The target was an N-acetyltransferase domain-containing protein.

Target sequence: MAIRNRMPPWHENFSLPNGRTLLLRPIRPEDGPPLQGAFSLLGPEEIRARFVRSSAEITPEMVQRLTHPNPKSEIVLVAAEQLPPGEALVGAVARAALVPGTRQAEYTILVSSFVAGQGLGRQLMRKLVKWARRKYLDCLYGDVLQSNLPMLQLAESLGFKPQPHPDSPELVRMVLELDA

Starting minibinder: SDEEKRADLKRILRRLKIAKPYVKMLFQRYKDNEELKKKFDELIGAFSDTISYIEENPDSDPKKVLEKVNEKLEDASKKQKKFFEVYSRLAAQ

The predicted pose of the binder on its target:
Amino acid sequence: MAIRNRMPPWHENFSLPNGRTLLLRPIRPEDGPPLQGAFSLLGPEEIRARFVRSSAEITPEMVQRLTHPNPKSEIVLVAAEQLPPGEALVGAVARAALVPGTRQAEYTILVSSFVAGQGLGRQLMRKLVKWARRKYLDCLYGDVLQSNLPMLQLAESLGFKPQPHPDSPELVRMVLELDA
Amino acid sequence: SDEEKRADLKRILRRLKIAKPYVKMLFQRYKDNEELKKKFDELIGAFSDTISYIEENPDSDPKKVLEKVNEKLEDASKKQKKFFEVYSRLAAQ
């Protein structure tokens, strides 16, 4: 059977600076509980702001969407421990999805605070850009908090350009124009 | 508003009730490590203390409850950082 466009069978190792190795792979339904657990932990921004609601939170509904991608229109990758899905700690998740009726895709990348800042987001973003180029899309974009300087800098380093967000002044729309 | 603060407290409670068993699961992988056990006990204690405080004060002034809960969350965050520093070292071996 030809490899179907919805889910590649590949896996890729990613070495963290401390010598720890994570597996980059397509998400599996079994990753739901580990993903929910990892992102229920306290983040630095929540503590600095003194209010939990001022920080990004991954909801059960978001976990359900991430673990059940439509392979024709979405890609969802995780960085996880080298253990079976469901048992593996999930340190990061990255999603890109076609915007219906357009040739654009929206991305979301979430990196757990205990693996943040170690190059994982960059590697996952490169995979999303590659996916978008293979789909011959016009652009890939993501909405990033103005306060999230590391993520803004990461996106800029990959060629994304900032635009004002149409509805939310606290967000910046980071757009990568693709050569289609 | 008081209703927004009560919603925040419910959200915090839900997150901690998910985080607590998750940390217990991670600890089981290295359950014989005494350094991790110490950090685990401190972290679980901080989560449990915060959960109990919220649940024992359902009719209290939500502003006062949330202020105290935020102090407890700052303490829990420090203990969480220490737990994961040790965990990450063990996982890298």
């Amino acid at each position: 059977m030809a490899i179907r466009n919805r889910m590649p069978p590949w896996h890729e190792n990613f070495s963290l600076p401390n010598g720890r190795t994570l597996l980059l792979r397509p998400i599996r339904p079994e990753d739901g509980p580990p993903l929910q657990g990892a992102f229920s932990l306290l983040g630095p921004e929540e503590i600095r702001a003194r209010f939990v609601r001022s920080s990004a939170e991954i909801t059960p509904e978001m976990v359900q969407r991430l673990t059940h991608p439509n392979p024709k229109s979405e890609i969802v990758l995780v960085a996880a421990e080298q253990l079976p899905p469901g048992e593996a700690l999930v340190g990061a998740v990255a999603r890109a999805a076609l915007v219906p009726g357009t040739r654009q895709a929206e991305y979301t990348i979430l990196v757990s605070s205990f693996v943040a800042g170690q190059g994982l987001g960059r590697q996952l973003m490169r995979k999303l850009v590659k996916w978008a180029r293979r789909k011959y899309l016009d652009c890939l974009y993501g909405d990033v908090l103005q306060s999230n300087l590391p993520m803004l800098q990461l996106a800029e380093s990959l060629g994304f350009k900032p635009q004002p967000h149409p509805d939310s002044p606290e967000l910046v729309r980071m757009v990568l124009e693709l050569d289609a | 508003s008081d209703e927004e603060k009560r919603a925040d407290l419910k959200r915090i409670l839900r997150r901690l009730k998910i985080a607590k068993p998750y940390v217990k699961m991670l600890f089981q992988r290295y359950k014989d490590n005494e350094e991790l056990k110490k950090k685990f006990d401190e972290l679980i204690g901080a989560f449990s203390d915060t959960i109990s405080y919220i649940e024992e004060n359902p009719d209290s002034d939500p502003k006062k409850v949330l202020e105290k809960v935020n102090e407890k969350l700052e303490d829990a965050s420090k203990k969480q950082k220490k737990f994961f520093e040790v965990y990450s070292r063990l996982a890298a071996q």

Every structure and binding outcome here was predicted by computation rather than measured.

## Mutant 1: R15L, L26F, F84W

In the starting binder, R15 formed a salt bridge with target E46 and hydrogen-bonded to the backbone of S40 and L41. Binder L26 touched target L89, and F84 touched target L41 and F114. The mutant was predicted to bind far worse, with no reliable placement on the target. Losing arginine's polar contacts may have been responsible, though the larger rings could also have interfered.

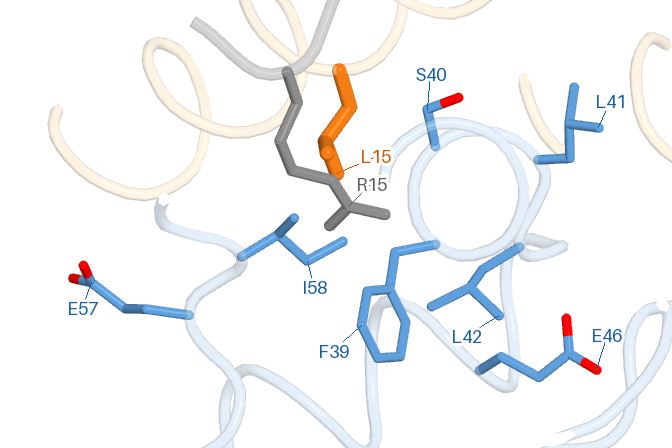
R15L near target S40, L41 and E46, with the old side chain gray, the new one orange and target residues blue. In every panel, a dashed line is a polar contact in that particular model; the description keeps to bonds found in a majority of the models.

## Mutant 2: V23M, F84Y

Binder V23 grazed target L41, while F84 rested against L41 and F114. The calculation disfavored this pair. The binder shifted, Y84 met target L89 instead of L41, and M23 stayed marginal. Binder R15 also traded its salt bridge to target E46 for one to E57, perhaps a poor exchange.

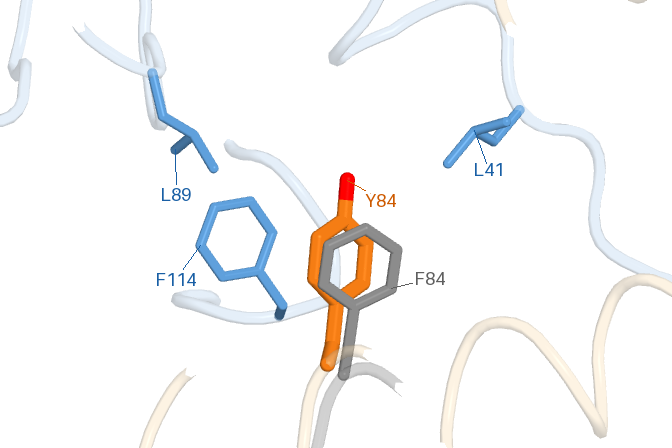
F84Y beside target L41, L89 and F114.

## Mutant 3: E74P, S88D

Binder E74 lay against target I47, and S88 only brushed target N18 and R20. This mutant outperformed the start in silico and became the current lead. D88 formed a salt bridge with R20, while P74 hardly reached I47. The new charge pair seemed the likelier benefit, though neither substitution was tested alone.

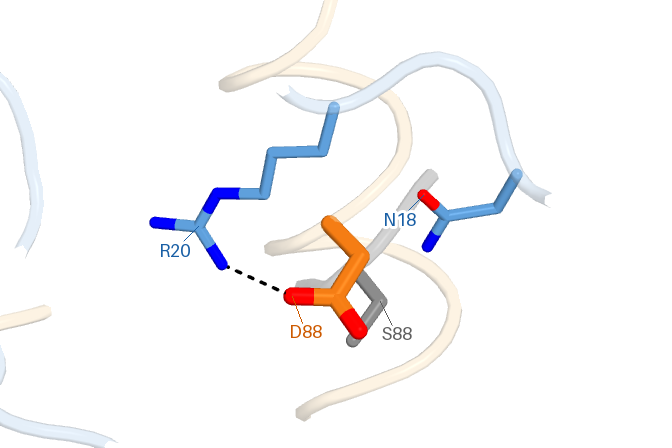
S88D beside target N18 and R20.

## Mutant 4: L26K, F47L

Both binder residues made hydrophobic contacts, L26 with target L89 and F47 with target L42. Replacing them was expected to reduce affinity. K26 gained a salt bridge to target E81 and a hydrogen bond to the E87 backbone, but L47 had no lasting contact. The polar gains apparently did not repay the lost packing.

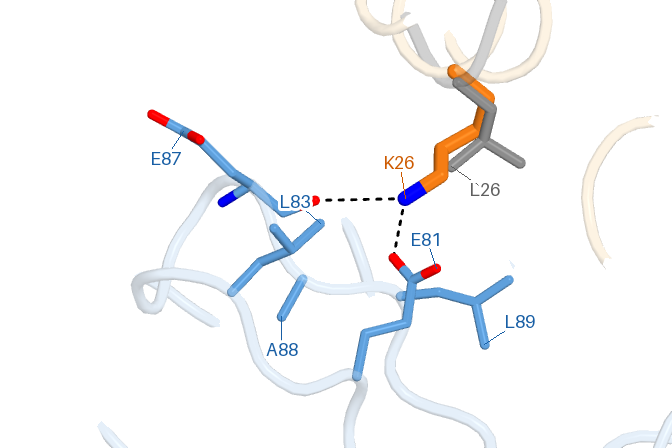
L26K among target E81, E87 and L89.

## Mutant 5: Y22L, N70F

Binder Y22 spread across target P34, G37, A38 and L41, whereas N70 had no regular partner. The calculation strongly disfavored the mutant and produced no trustworthy complex. Leucine may have been a poor replacement for a flat ring lying over small residues like glycine and alanine.

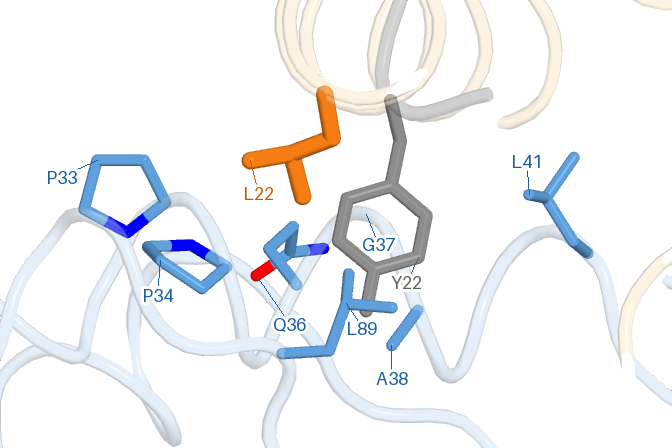
Y22L near target P34, G37, A38 and L41.

## Mutant 6: R15W, A92Y

Binder R15 engaged target E46 and the nearby backbone, and A92 touched target R20. Predicted binding was far worse with the two aromatics, and no dependable pose emerged. A plausible cause was that tryptophan lacks arginine's charge and flexible reach.

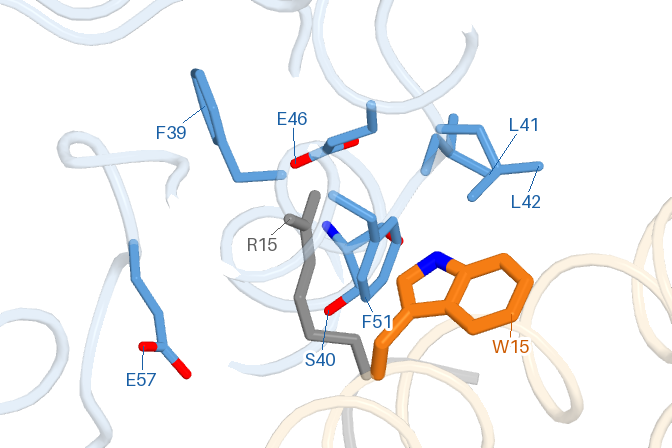
R15W, overlaid on the earlier pose, near target F39, S40, L41 and E46.

## Mutant 7: K39E, E67D, N70F

None of these three binder residues had consistently touched the target. Together, the substitutions were expected to enhance affinity, and all were carried forward. D67 formed a salt bridge with target R50, and F70 nestled against I47, R50 and F51, while E39 stayed out of contact. The gain probably came from extending the third helix's interface with a complementary charge and a hydrophobic ring. It also made Y22L the likelier culprit in mutant 5.

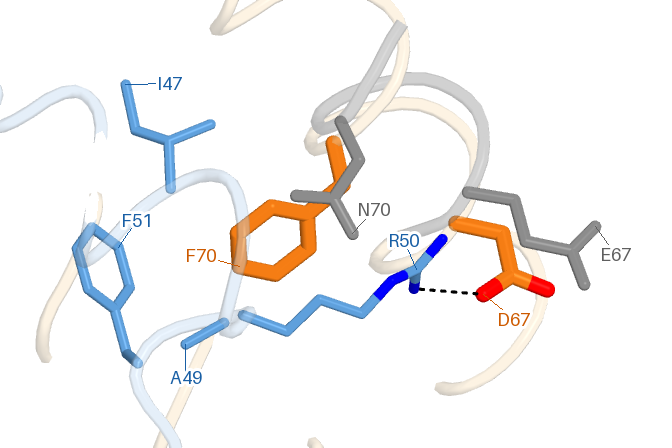
N70F and E67D beside target I47, R50 and F51.

## Mutant 8: R11M, R15E, F84Y

Binder R11 and R15 paired with target E57 and E46, respectively, and F84 contacted target L41 and F114. The mutant underperformed the current lead by a wide margin in silico. In a shifted pose, M11 met target F51 and T59, E15 paired with target R50, and Y84 exchanged target L41 for L89. Reversing the charge facing E46 may have driven the rearrangement.

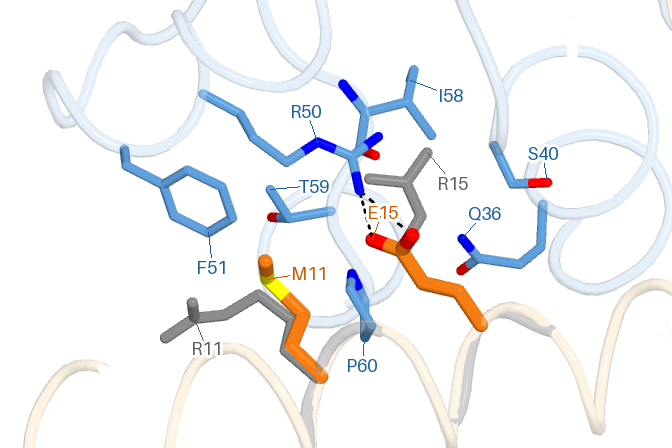
R15E and R11M near target Q36, R50, F51 and T59, with the old binder overlaid on the new pose.

## Mutant 9: R15W, D88Q

Binder R15 formed a salt bridge with target E46, as D88 did with target R20. These substitutions were expected to reduce affinity sharply. The complex was too uncertain to interpret, but neutralizing both charges offered a likely explanation.

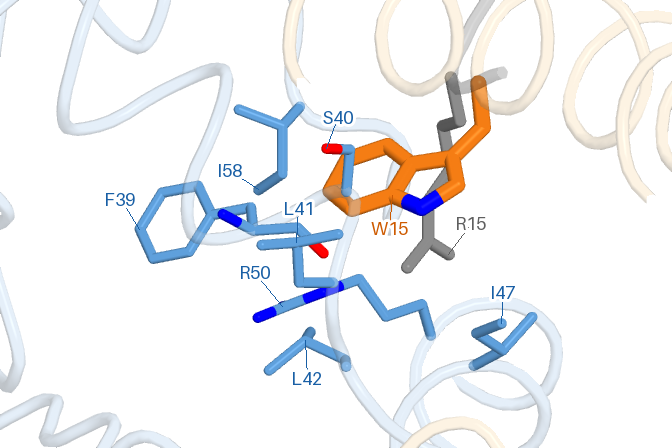
R15W near target S40, L41 and R50.

## Mutant 10: L16K, R29K

Binder L16 skimmed target L42, while R29 contacted target E81, L83 and the E87 backbone. The double lysine mutant was heavily disfavored by the calculation and could not be placed reliably. A charge beside hydrophobic L42 may have been costly, though the change at position 29 could have contributed.

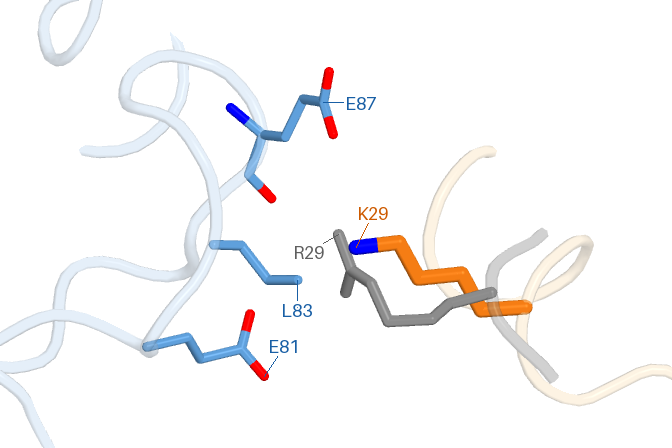
R29K, overlaid on the earlier pose, near target E81, L83 and E87.

## Mutant 11: R14E, V23I

Binder R14 paired with target E57, and V23 lightly touched target L41. Predicted binding worsened. E14 lost steady contact with the target, while I23 reached L41 no better than valine had. The missing salt bridge was the simplest explanation.

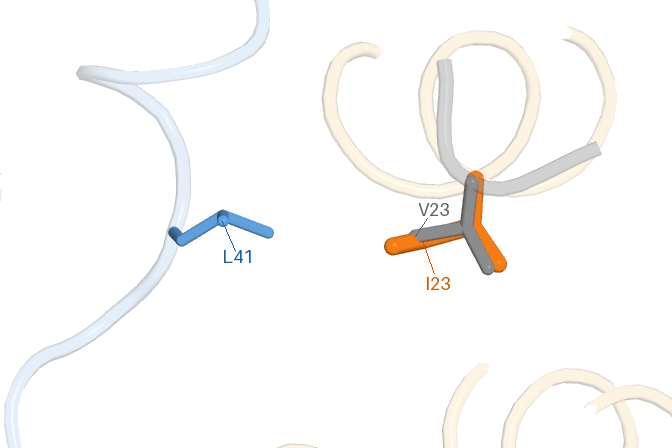
V23I beside target L41.

## Mutant 12: R11K, L26Q, D88W

Binder R11, L26 and D88 contacted target E57, L89 and R20, respectively. In silico, this mutant fell far below the current lead and yielded no convincing complex. Removing the acid opposite R20 and making a hydrophobic contact polar could both have hurt.

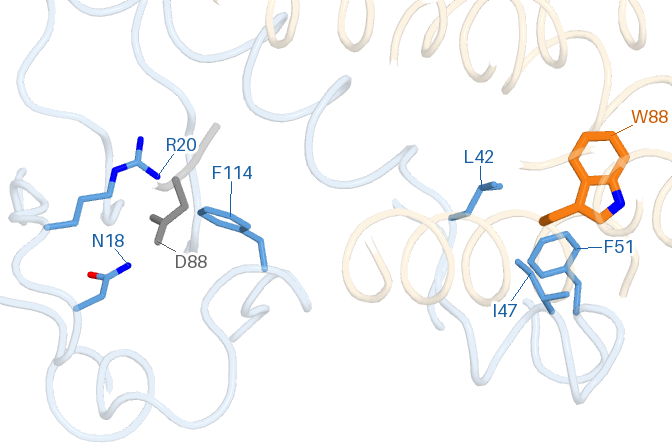
D88W, overlaid on the earlier pose, with target N18, R20 and F114.

## Mutant 13: L26V, D67L

Binder L26 leaned on target L89, and D67 paired with target R50. The calculation strongly disfavored the substitutions, leaving the binding geometry unresolved. Valine may have been too short to reach L89, and leucine could not replace the salt bridge.

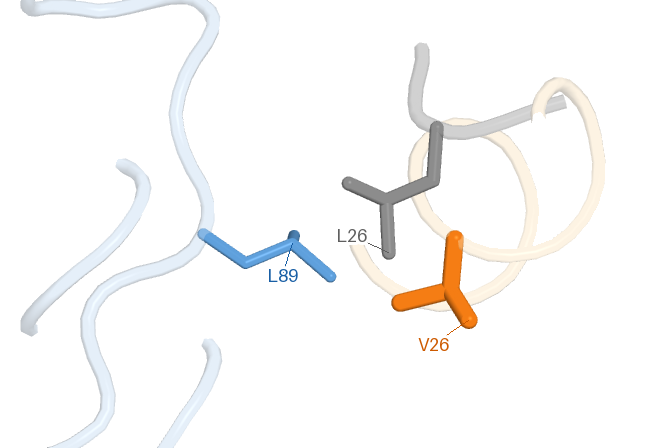
L26V beside target L89.

## Mutant 14: Y22H, L73M

Binder Y22 covered target P34, G37, A38 and L41, while L73 touched target L42 and I47. Predicted binding was essentially unchanged, so the current lead stayed. H22 and M73 kept those same partners. Alongside mutant 5, this suggested that a flat ring mattered more at position 22 than tyrosine's hydroxyl.

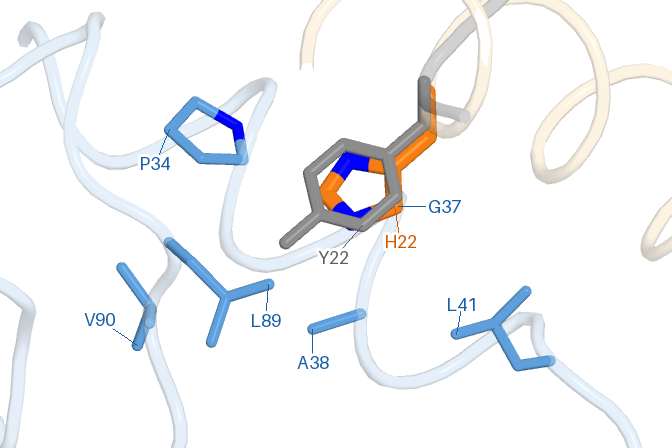
Y22H near target P34, G37, A38 and L41.

## Mutant 15: R29H, S77L

Binder R29 formed a salt bridge with target E81 and contacted L83 and the E87 backbone. Binder S77 scarcely reached target L42, P44 and I47. The calculation favored this mutant, making it the current lead. L77 packed against that hydrophobic patch, while H29 kept L83 and E87 but gave up the salt bridge. Better packing plausibly outweighed both this loss and that of the bridge from binder R11 to target E57.

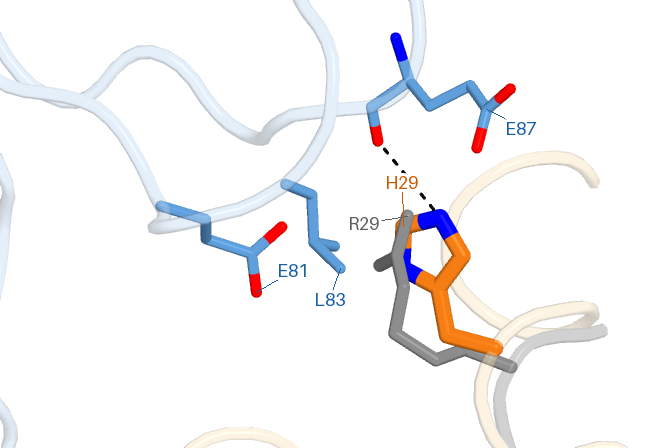
R29H beside target E81, L83 and E87.

## Mutant 16: L16Y, A76L, F84Y

Binder L16 and A76 both grazed target L42, and F84 sat against target L41 and F114. Enlarging all three was expected to reduce affinity. Y16 packed against L42, Y84 kept its partners, and L76 made no stable contact. Binder P74 and L77 lost packing against target I47 and P44, respectively, so the added bulk may have disturbed the neighboring fit.

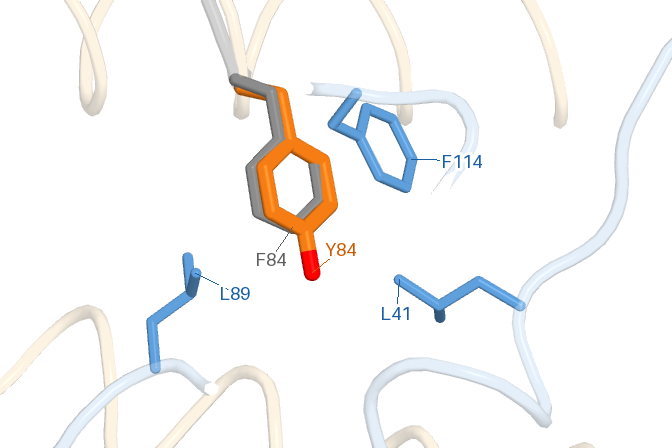
F84Y among target L41, L89 and F114.

## Mutant 17: R15E, I18A, A91L

Binder R15 engaged target E46 and the S40 and L41 backbone, I18 touched target Q36 and S40, and A91 touched target R20. The mutant was predicted to bind far worse. E15 sat close to the negatively charged E46, A18 retained only faint contacts, and L91 met target E81 instead. Repulsion and lost packing probably both contributed.

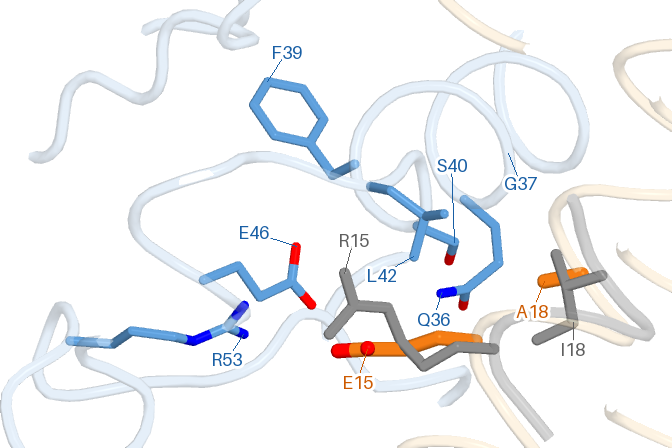
R15E and I18A near target Q36, S40 and E46.

## Mutant 18: L77Y, A92T

Binder L77 covered target L42, P44 and I47, and A92 touched target R20. The mutant roughly matched the current lead in silico and was not kept. Y77 held the same patch and added target G43, while T92 contacted target G19. The patch seemed to tolerate a ring, but the extra contact brought no predicted gain.

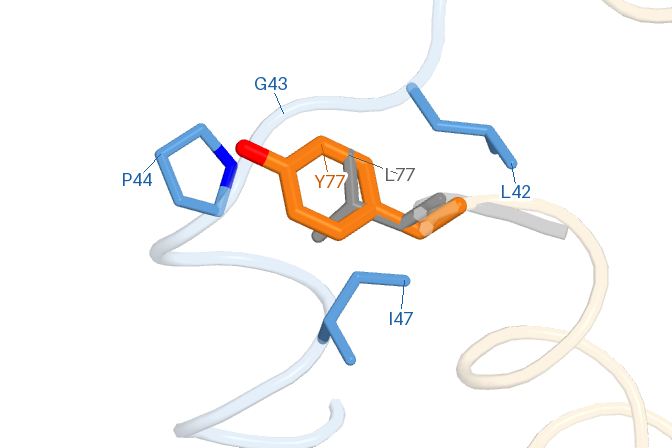
L77Y beside target L42, G43, P44 and I47.

## The final design

Mutant 15 was the best overall and was predicted to bind far better than the start. It carried R29H, K39E, E67D, N70F, E74P, S77L and S88D.

Final sequence: SDEEKRADLKRILRRLKIAKPYVKMLFQHYKDNEELKKEFDELIGAFSDTISYIEENPDSDPKKVLDKVFEKLPDALKKQKKFFEVYDRLAAQ

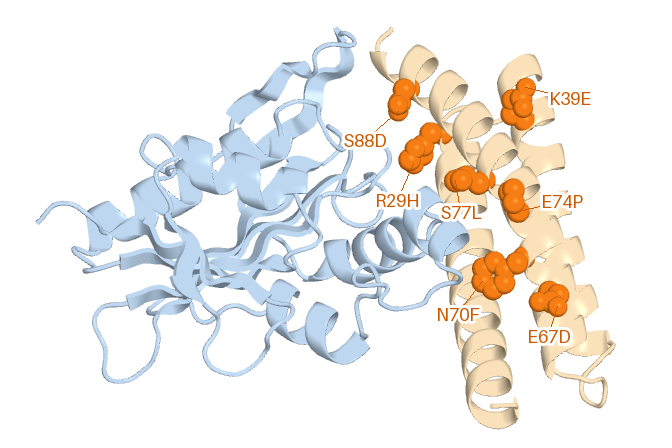
The final complex, with the target pale blue, the binder pale orange and side chains that differ from the start as orange spheres.

## What this target wants

On the binder's first helix, the predictions favored arginine at 15, reaching target E46 and the S40 and L41 backbone, and arginine at 14, facing target E57. They also favored a flat ring at 22 over target G37 and A38, and leucine at 26 against target L89.

On the third helix, they favored hydrophobic side chains at 70, 73 and 77 around target L42, P44, I47 and F51, with phenylalanine at 84 against target L41 and F114. Aspartates at binder positions 67 and 88 flanked this strip, pairing with target R50 and R20.

The calculations argued against replacing binder R15 or L26, removing either aspartate, or enlarging F84. Every mutant that did so underperformed in silico, although each also carried other substitutions, so these remain inferences from recurring patterns.